# Side-chain replacements in a minibinder against a bacterial restriction endonuclease

The target is a bacterial restriction endonuclease.

Target sequence: MPTDKQILGHKGEWLVIKSCICPKCKKEKTLKLLRQNFKCADIICDFCGYLAQVKSKTSKSIDKLPNTIIGAAWGVQKDRLESGIFMPLFIVLYKSDTEYGIYYLSADLQVPGMFIPRNPLRDTAQRHGWQGFIYDITKLRPGSIVRLI

Starting binder sequence: QTLVEHLVELAGNLVSNLFYFFGGGKFSKKEEEEIKQEIMKAVKEIAEKPEELSVENLIKASKKRVSGFGHQDMLTAFIEQVAYIIVNRAQ

Co-folded model of the target and the binder:
């Protein structure tokens, strides 16, 4: 059975697909789910090939982004940073099932300092040794993230 | 722009993006370009015959053209993604 976090993430991916145009080519209804064997990428434009990641979070307010967003695996993100690679990012904030906002951050506006590794999970955790990261939104220049929805 | 021309261009963009984000430096830039061109040729070959345009046929044609390169597991994953998107776009 999927976890609450997996359900929220899948819901956010489909919401972006349903609600957003491709940020690169501006075509409607072209965003599709990427196959699951591609780590840390979620959607692809089937008209121009644009790739992006989607992050979802429940929030008391959808009018402001929180200072931080929980990332995924640090190893994948660290490898990308070392290669100078940034993935375009959608951020979905849910106040409720019907009250949400969608924000967008293009790859060229991201900075290396925004990616903060978390402490590895302790030996007693289910996924011991696994390490995540945080997006630190406060490291971005004002206006870098735009609200789409 | 014809449908076939668009599908071939889309295939090229997809391969470039997949190498950029997932290639991991496994191929030289020259090899990446060669693989991209071979996959584009496979898409053109299959898409010119609409009755043969299927995920299975695109995968077969693409894998045949890139069989001489290393890292075949990676190339297969890329080819499968390209084939899925091309067929969905063609419908």
């Amino acid at each position: 059975m999927p976890t609450d976090k997996q359900i929220l993430g899948h819901k956010g991916e489909w919401l972006v697909i349903k609600s957003c145009i491709c940020p690169k080519c501006k075509k409607e209804k072209t965003l599709k789910l990427l196959r699951q064997n591609f780590k840390c990428a979620d959607i692809i434009c089937d008209f121009c090939g644009y790739l992006a990641q989607v992050k979802s979070k429940t929030s008391k307010s959808i009018d402001k982004l929180p200072n931080t967003i929980i990332g995924a695996a640090w190893g994948v993100q660290k490898d990308r940073l070392e290669s100078g690679i940034f993935m375009p990012l959608f951020i979905v904030l849910y106040k409720s099932d019907t009250e949400y906002g969608i924000y967008y951050l293009s790859a060229d506006l991201q900075v290396p300092g925004m990616f903060i590794p978390r402490n590895p999970l302790r030996d007693t955790a289910q996924r011991h040794g696994w390490q995540g990261f945080i997006y630190d939104i406060t490291k971005l220049r004002p206006g870098s993230i735009v609200r789409l929805i | 722009q014809t449908l076939v021309e668009h599908l071939v261009e889309l295939a090229g963009n997809l391969v470039s993006n997949l190498f950029y984000f997932f290639g991991g430096g496994k191929f030289s830039k020259k090899e990446e370009e060669e693989i991209k061109q071979e996959i584009m040729k496979a898409v053109k070959e299959i898409a010119e015959k609409p009755e043969e345009l299927s995920v299975e046929n695109l995968i077969k044609a693409s894998k045949k053209r890139v069989s001489g390169f290393g890292h075949q597991d990676m190339l297969t994953a890329f080819i499968e993604q390209v084939a899925y998107i091309i067929v969905n776009r063609a419908q």

Every structure and every effect on binding reported here comes from computation, not from an experiment.

## Step 1: phenylalanine 22 to leucine

Modelling phenylalanine 22 to leucine suggests essentially unchanged binding. In the binder's first helix, Phe22 rests against target Phe38 and Ala41, whereas leucine reaches only Phe38. A smaller hydrophobic residue appears adequate, but the starting design is retained.

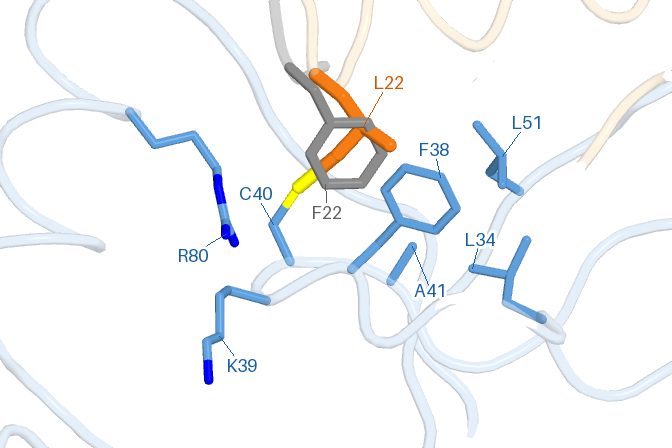
Phenylalanine 22 (gray) to leucine (orange), with target residues including Phe38 and Ala41 in blue. Here and below, any dashes link polar atoms that lie close in one sampled model; the description keeps to bonds found in a majority of the models.

## Step 2: phenylalanine 78 to serine

Predicted affinity after phenylalanine 78 to serine stands below that of the best design so far. Phe78, in the binder's fourth helix, lies against target Phe38, and the variant cannot be placed reliably. Small, polar serine probably cannot supply that aromatic packing, and phenylalanine stays.

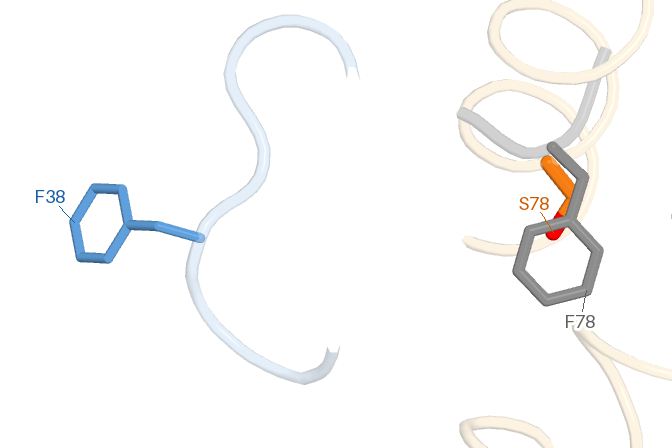
Phenylalanine 78 to serine, beside target Phe38.

## Step 3: glutamine 81 to tyrosine and arginine 89 to glutamine

If these replacements are introduced together, the prediction is severe impairment. Binder Gln81 contacts target Leu34, Arg35 and Phe38 and hydrogen-bonds to the Arg35 backbone, while binder Arg89 meets target Phe47. The variant has no dependable bound structure, and neither replacement is kept.

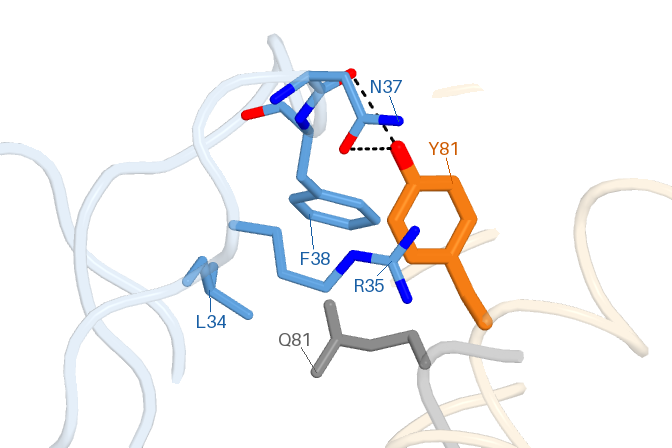
Glutamine 81 to tyrosine, near target Leu34, Arg35 and Phe38.

## Step 4: tyrosine 84 to glutamate

The tyrosine 84 to glutamate variant is computationally classed as strongly affinity-enhancing. Tyr84, in the binder's fourth helix, has no lasting contact with the target. Glutamate lies along target Arg35 and forms a salt bridge with it, so charge pairing probably explains the gain. The replacement is carried forward.

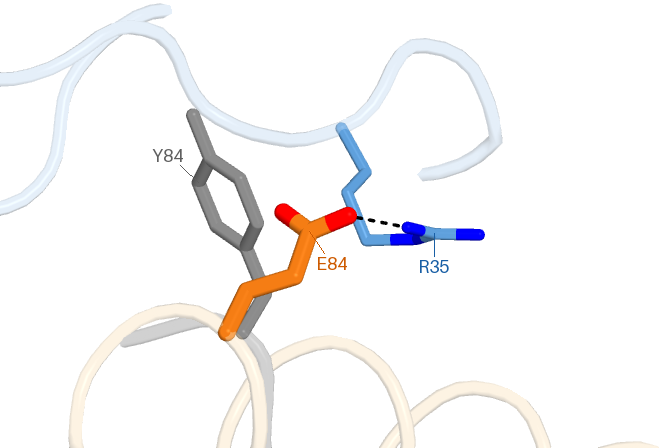
Tyrosine 84 to glutamate, beside target Arg35.

## Step 5: glutamate 84 to alanine and arginine 89 to isoleucine

Modelling this pair suggests much poorer binding. Alanine gives up the salt bridge to target Arg35. Binder Arg89 by now forms another with target Asp46 and touches target Phe47, whereas isoleucine only packs against Asp46. Losing both charge pairs is the likely cost, though their shares are unresolved. Neither replacement is kept.

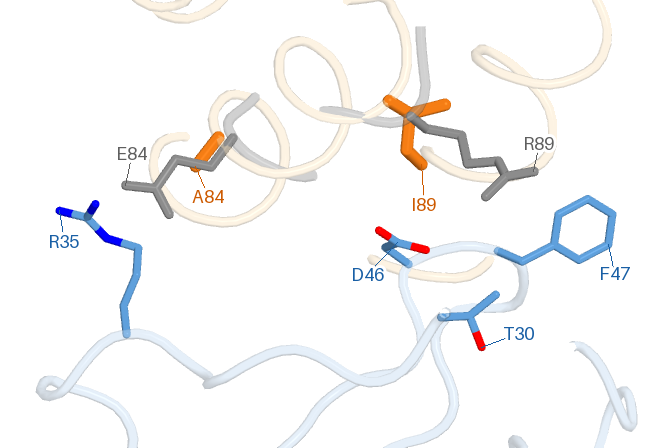
Glutamate 84 to alanine and arginine 89 to isoleucine, with target Arg35, Asp46 and Phe47.

## Step 6: phenylalanine 22 to asparagine and glutamine 81 to arginine

Computed affinity after these replacements falls far below that of the best design so far. Binder Phe22 and Gln81 both adjoin target Leu34 and Phe38, and the variant's placement is uncertain. Asparagine may be too polar for this patch, and arginine may repel target Arg35. Both are dropped.

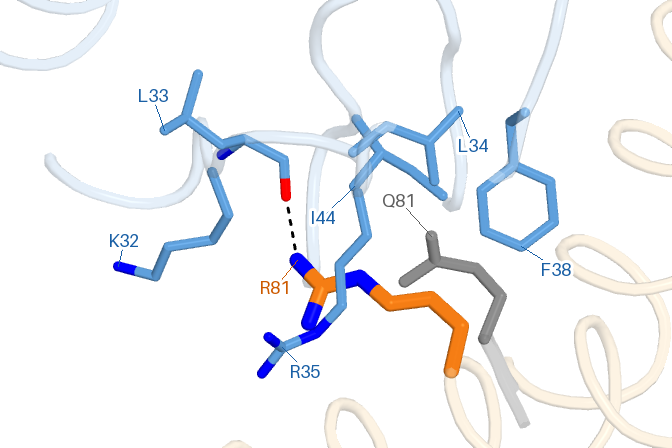
Glutamine 81 to arginine, near target Leu34, Arg35 and Phe38.

## Step 7: isoleucine 85 to tyrosine

If isoleucine 85 to tyrosine is introduced, binding is expected to suffer greatly. Binder Ile85 sits against target Asp46, and no convincing complex emerges with tyrosine. The ring may be too bulky there, and isoleucine is retained.

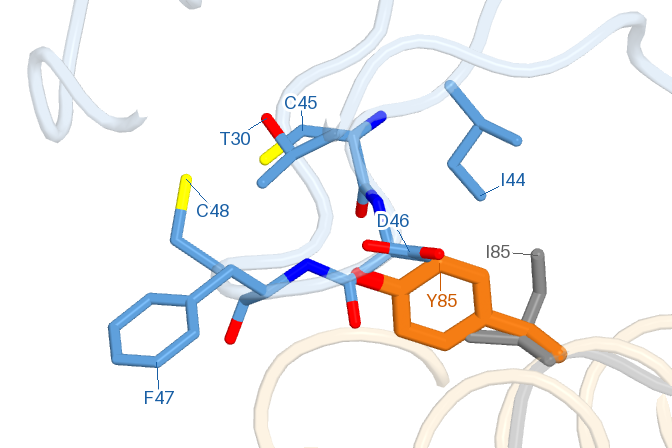
Isoleucine 85 to tyrosine, overlaid on the earlier design's pose near target Ile44, Asp46 and Phe47.

## Step 8: glutamine 81 to tyrosine

On its own, glutamine 81 to tyrosine is predicted to be strongly affinity-reducing. Tyrosine keeps glutamine's packing partners and adds target Ile44, but loses the hydrogen bond to the target Arg35 backbone. Binder Leu10 and Phe22 also shed contacts. The added bulk apparently cannot compensate, so glutamine stays.

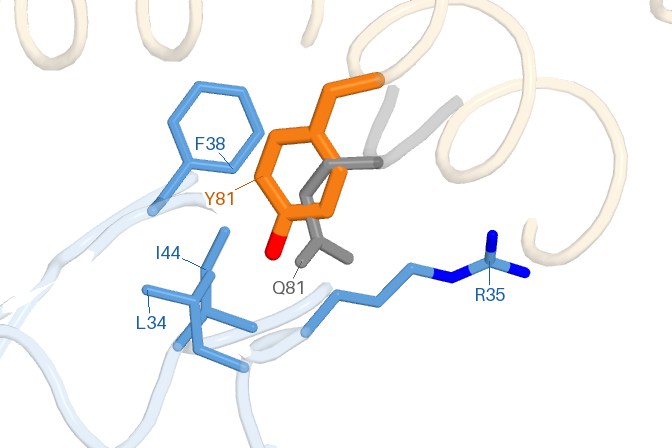
Glutamine 81 to tyrosine, among target Leu34, Arg35, Phe38 and Ile44.

## Step 9: phenylalanine 22 to valine and asparagine 88 to lysine

Modelling the two replacements points to far weaker binding. Binder Phe22 covers target Leu34, Phe38 and Ala41, and binder Asn88 hydrogen-bonds to target Asp46. Valine may be too short, or lysine may fit poorly, but the variant yields no trustworthy structure to show which. Both are set aside.

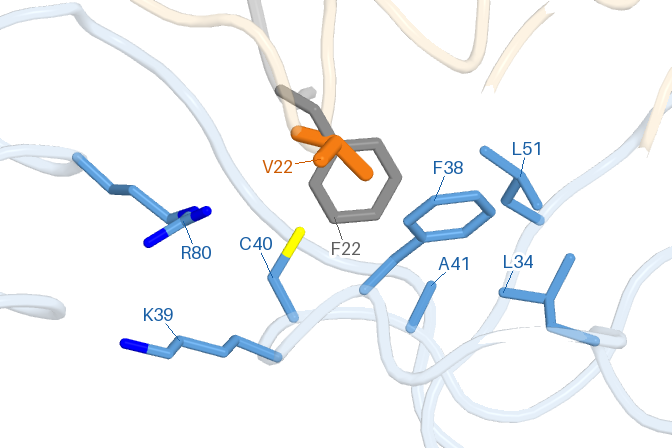
Phenylalanine 22 to valine, near target Leu34, Phe38 and Ala41.

## Step 10: leucine 18 to isoleucine

Predicted affinity after leucine 18 to isoleucine lies far below that of the best design so far. Both side chains touch target Phe38, so local contacts do not explain the drop. Several contacts shift elsewhere, and a lost salt bridge between binder Glu80 and target Arg35 may contribute. Leucine remains.

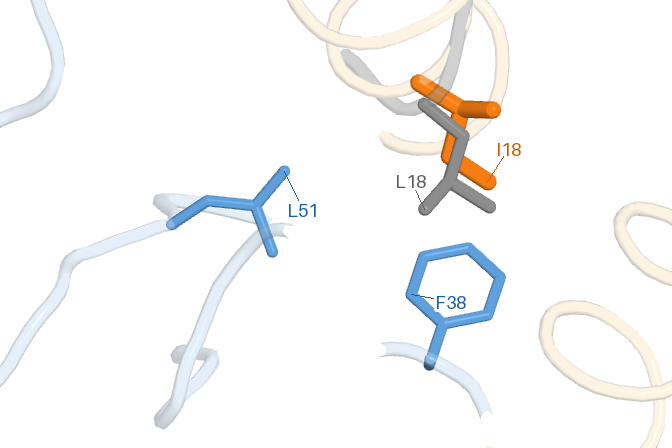
Leucine 18 to isoleucine, with target Phe38 and Leu51.

## Step 11: glutamate 84 to valine and arginine 89 to valine

If both valines are introduced, the computed verdict is a large impairment. Binder Val84 only grazes target Arg35, and binder Val89 meets target Asp46 without a charge to offer. As in step 5, two missing salt bridges are the probable cause, and the pair is discarded.

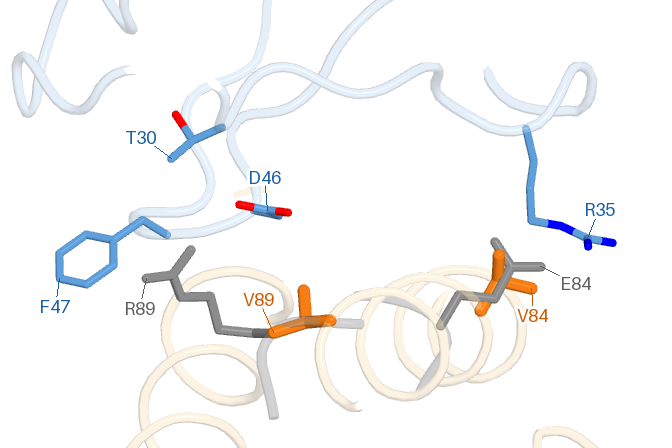
Glutamate 84 to valine and arginine 89 to valine, with target Arg35, Asp46 and Phe47.

## Step 12: leucine 10 to phenylalanine

The calculation classes leucine 10 to phenylalanine as strongly affinity-reducing. Binder Leu10 nestles against the target loop of Asp46, Phe47 and Cys48. The variant finds no well-defined position, possibly because the rigid ring crowds this loop, and leucine is kept.

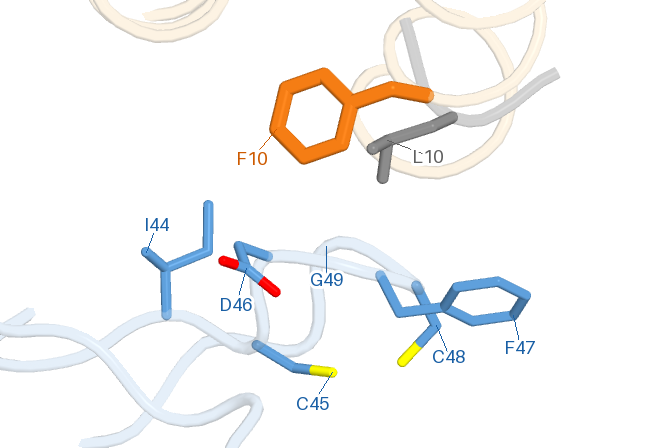
Leucine 10 to phenylalanine, beside target Asp46, Phe47 and Cys48.

## Step 13: phenylalanine 21 to tyrosine and isoleucine 85 to threonine

Modelling this pair suggests much better binding. Binder Tyr21 preserves the ring's contacts with target Leu51, Ile85 and Met87, and adds packing against target Phe86 and a hydrogen bond to its backbone. Binder Thr85 still touches target Asp46, where a smaller, polar neighbor may be more suitable. The new hydrogen bond is a plausible contributor, but neither replacement is tested alone. Both are carried forward.

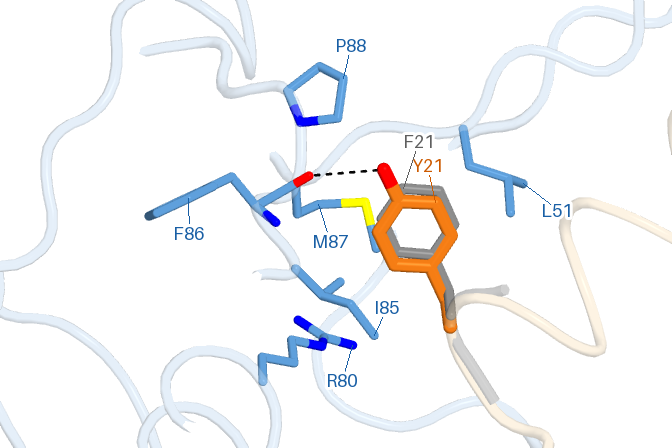
Phenylalanine 21 to tyrosine, with target Leu51, Ile85, Phe86 and Met87.

## Step 14: leucine 14 to isoleucine

Predicted affinity after leucine 14 to isoleucine stands above that of the best design so far. Binder Leu14 touches target Ile44 and Gly49, and isoleucine keeps only Ile44, while binder Ala77 now reaches target Phe38. The helices may settle more favorably, although the contacts offer no clear explanation. The replacement is carried forward.

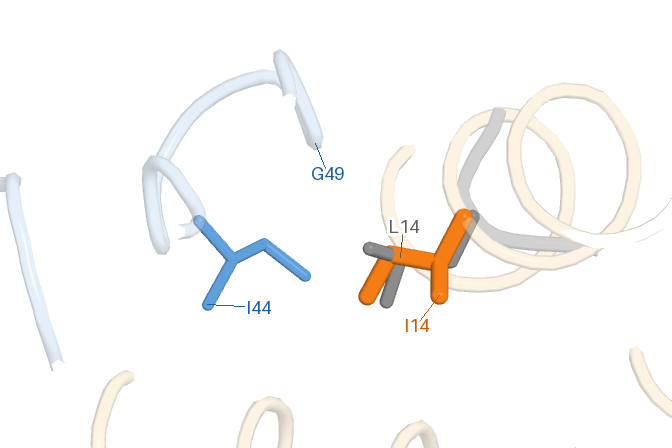
Leucine 14 to isoleucine, with target Ile44 and Gly49.

## Step 15: histidine 6 to phenylalanine

If histidine 6 to phenylalanine is introduced, little change in binding is expected. Either ring lies against target Phe47, but only histidine hydrogen-bonds to its backbone. That bond seems dispensable when ring packing persists, and histidine is retained.

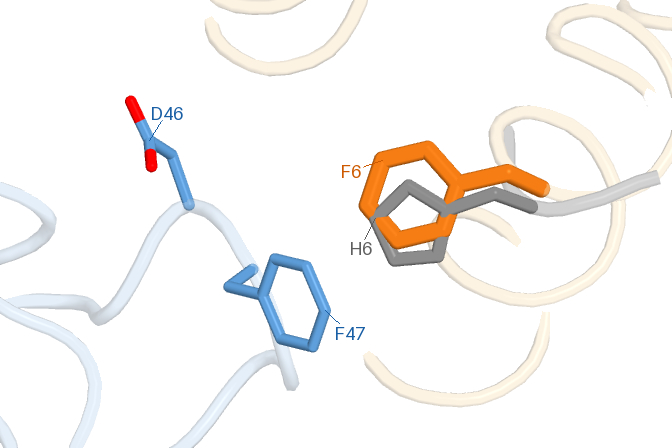
Histidine 6 to phenylalanine, beside target Asp46 and Phe47.

## Step 16: glutamine 81 to valine

The glutamine 81 to valine variant is computed to be affinity-reducing. Valine still meets target Leu34 and Phe38 but loses Arg35, including the backbone hydrogen bond, and binder Tyr21 parts from target Phe86. With step 8, this suggests that glutamine's hydrogen bond matters. Valine is not adopted.

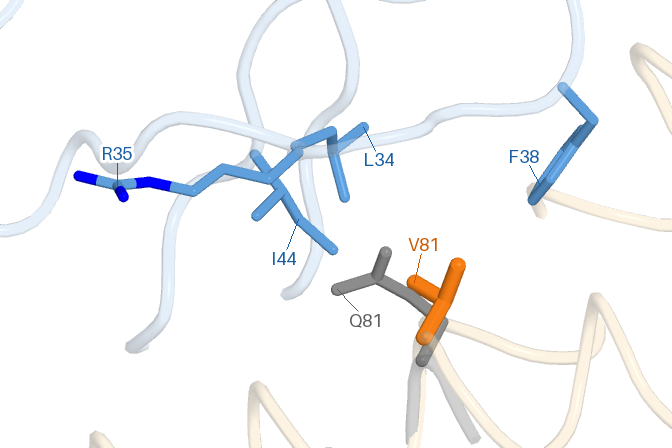
Glutamine 81 to valine, among target Leu34, Arg35, Phe38 and Ile44.

## Step 17: histidine 71 to leucine

Modelling histidine 71 to leucine suggests about the same binding. The position lies in a binder loop where neither side chain steadily engages the target, which probably explains the tolerance. Histidine stays.

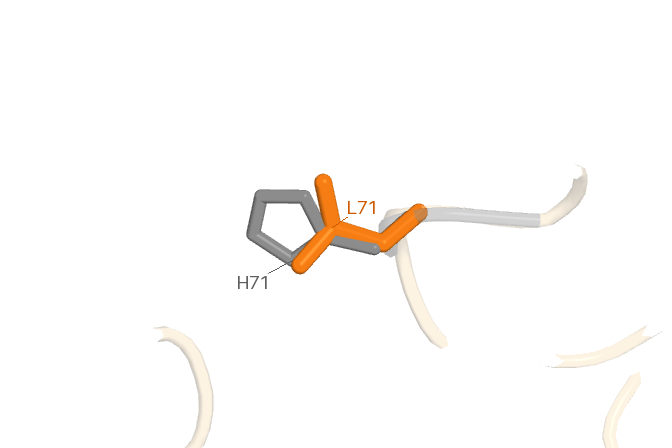
Histidine 71 to leucine, with no target residue near enough to draw.

## The final design

The best design overall comes from step 14 and is predicted to bind far better than the start, with a confidently modelled interface. It combines leucine 14 to isoleucine, phenylalanine 21 to tyrosine, tyrosine 84 to glutamate and isoleucine 85 to threonine.

Final binder sequence: QTLVEHLVELAGNIVSNLFYYFGGGKFSKKEEEEIKQEIMKAVKEIAEKPEELSVENLIKASKKRVSGFGHQDMLTAFIEQVAETIVNRAQ

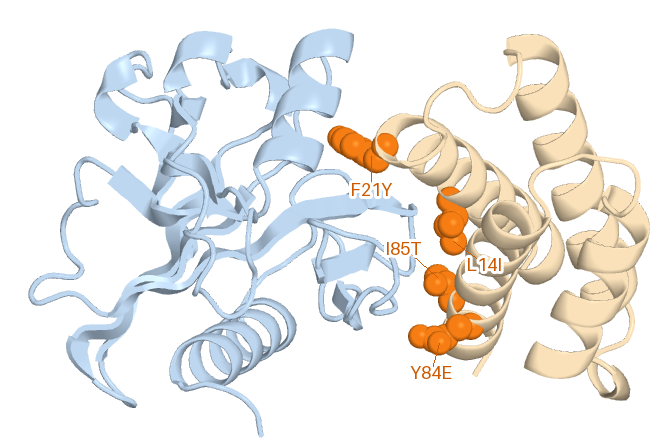
The final complex, with the target pale blue, the binder pale orange and side chains that differ from the start as orange spheres.

## What the predictions favor

The binder's first and fourth helices carry the interface. Along the first, the predictions favor closely fitted aliphatic residues: binder Leu10 at the target loop around Phe47, Ile14 at target Ile44 and Leu18 at target Phe38. Shape matters, since leucine to isoleucine has opposite effects at positions 14 and 18. Target Phe38 is further enclosed by binder Phe78 and by phenylalanine or leucine at position 22.

They also favor matched polar groups: binder Glu80 and Glu84 paired with target Arg35, binder Gln81 bonded to that residue's backbone, and binder Arg89 paired with target Asp46. Binder Tyr21, which reaches the target Phe86 backbone, is favored together with binder Thr85.

The predictions argue against phenylalanine at binder position 10, tyrosine at 85, serine at 78, exchanging Gln81 for tyrosine or valine, and removing the charges at 84 and 89 together.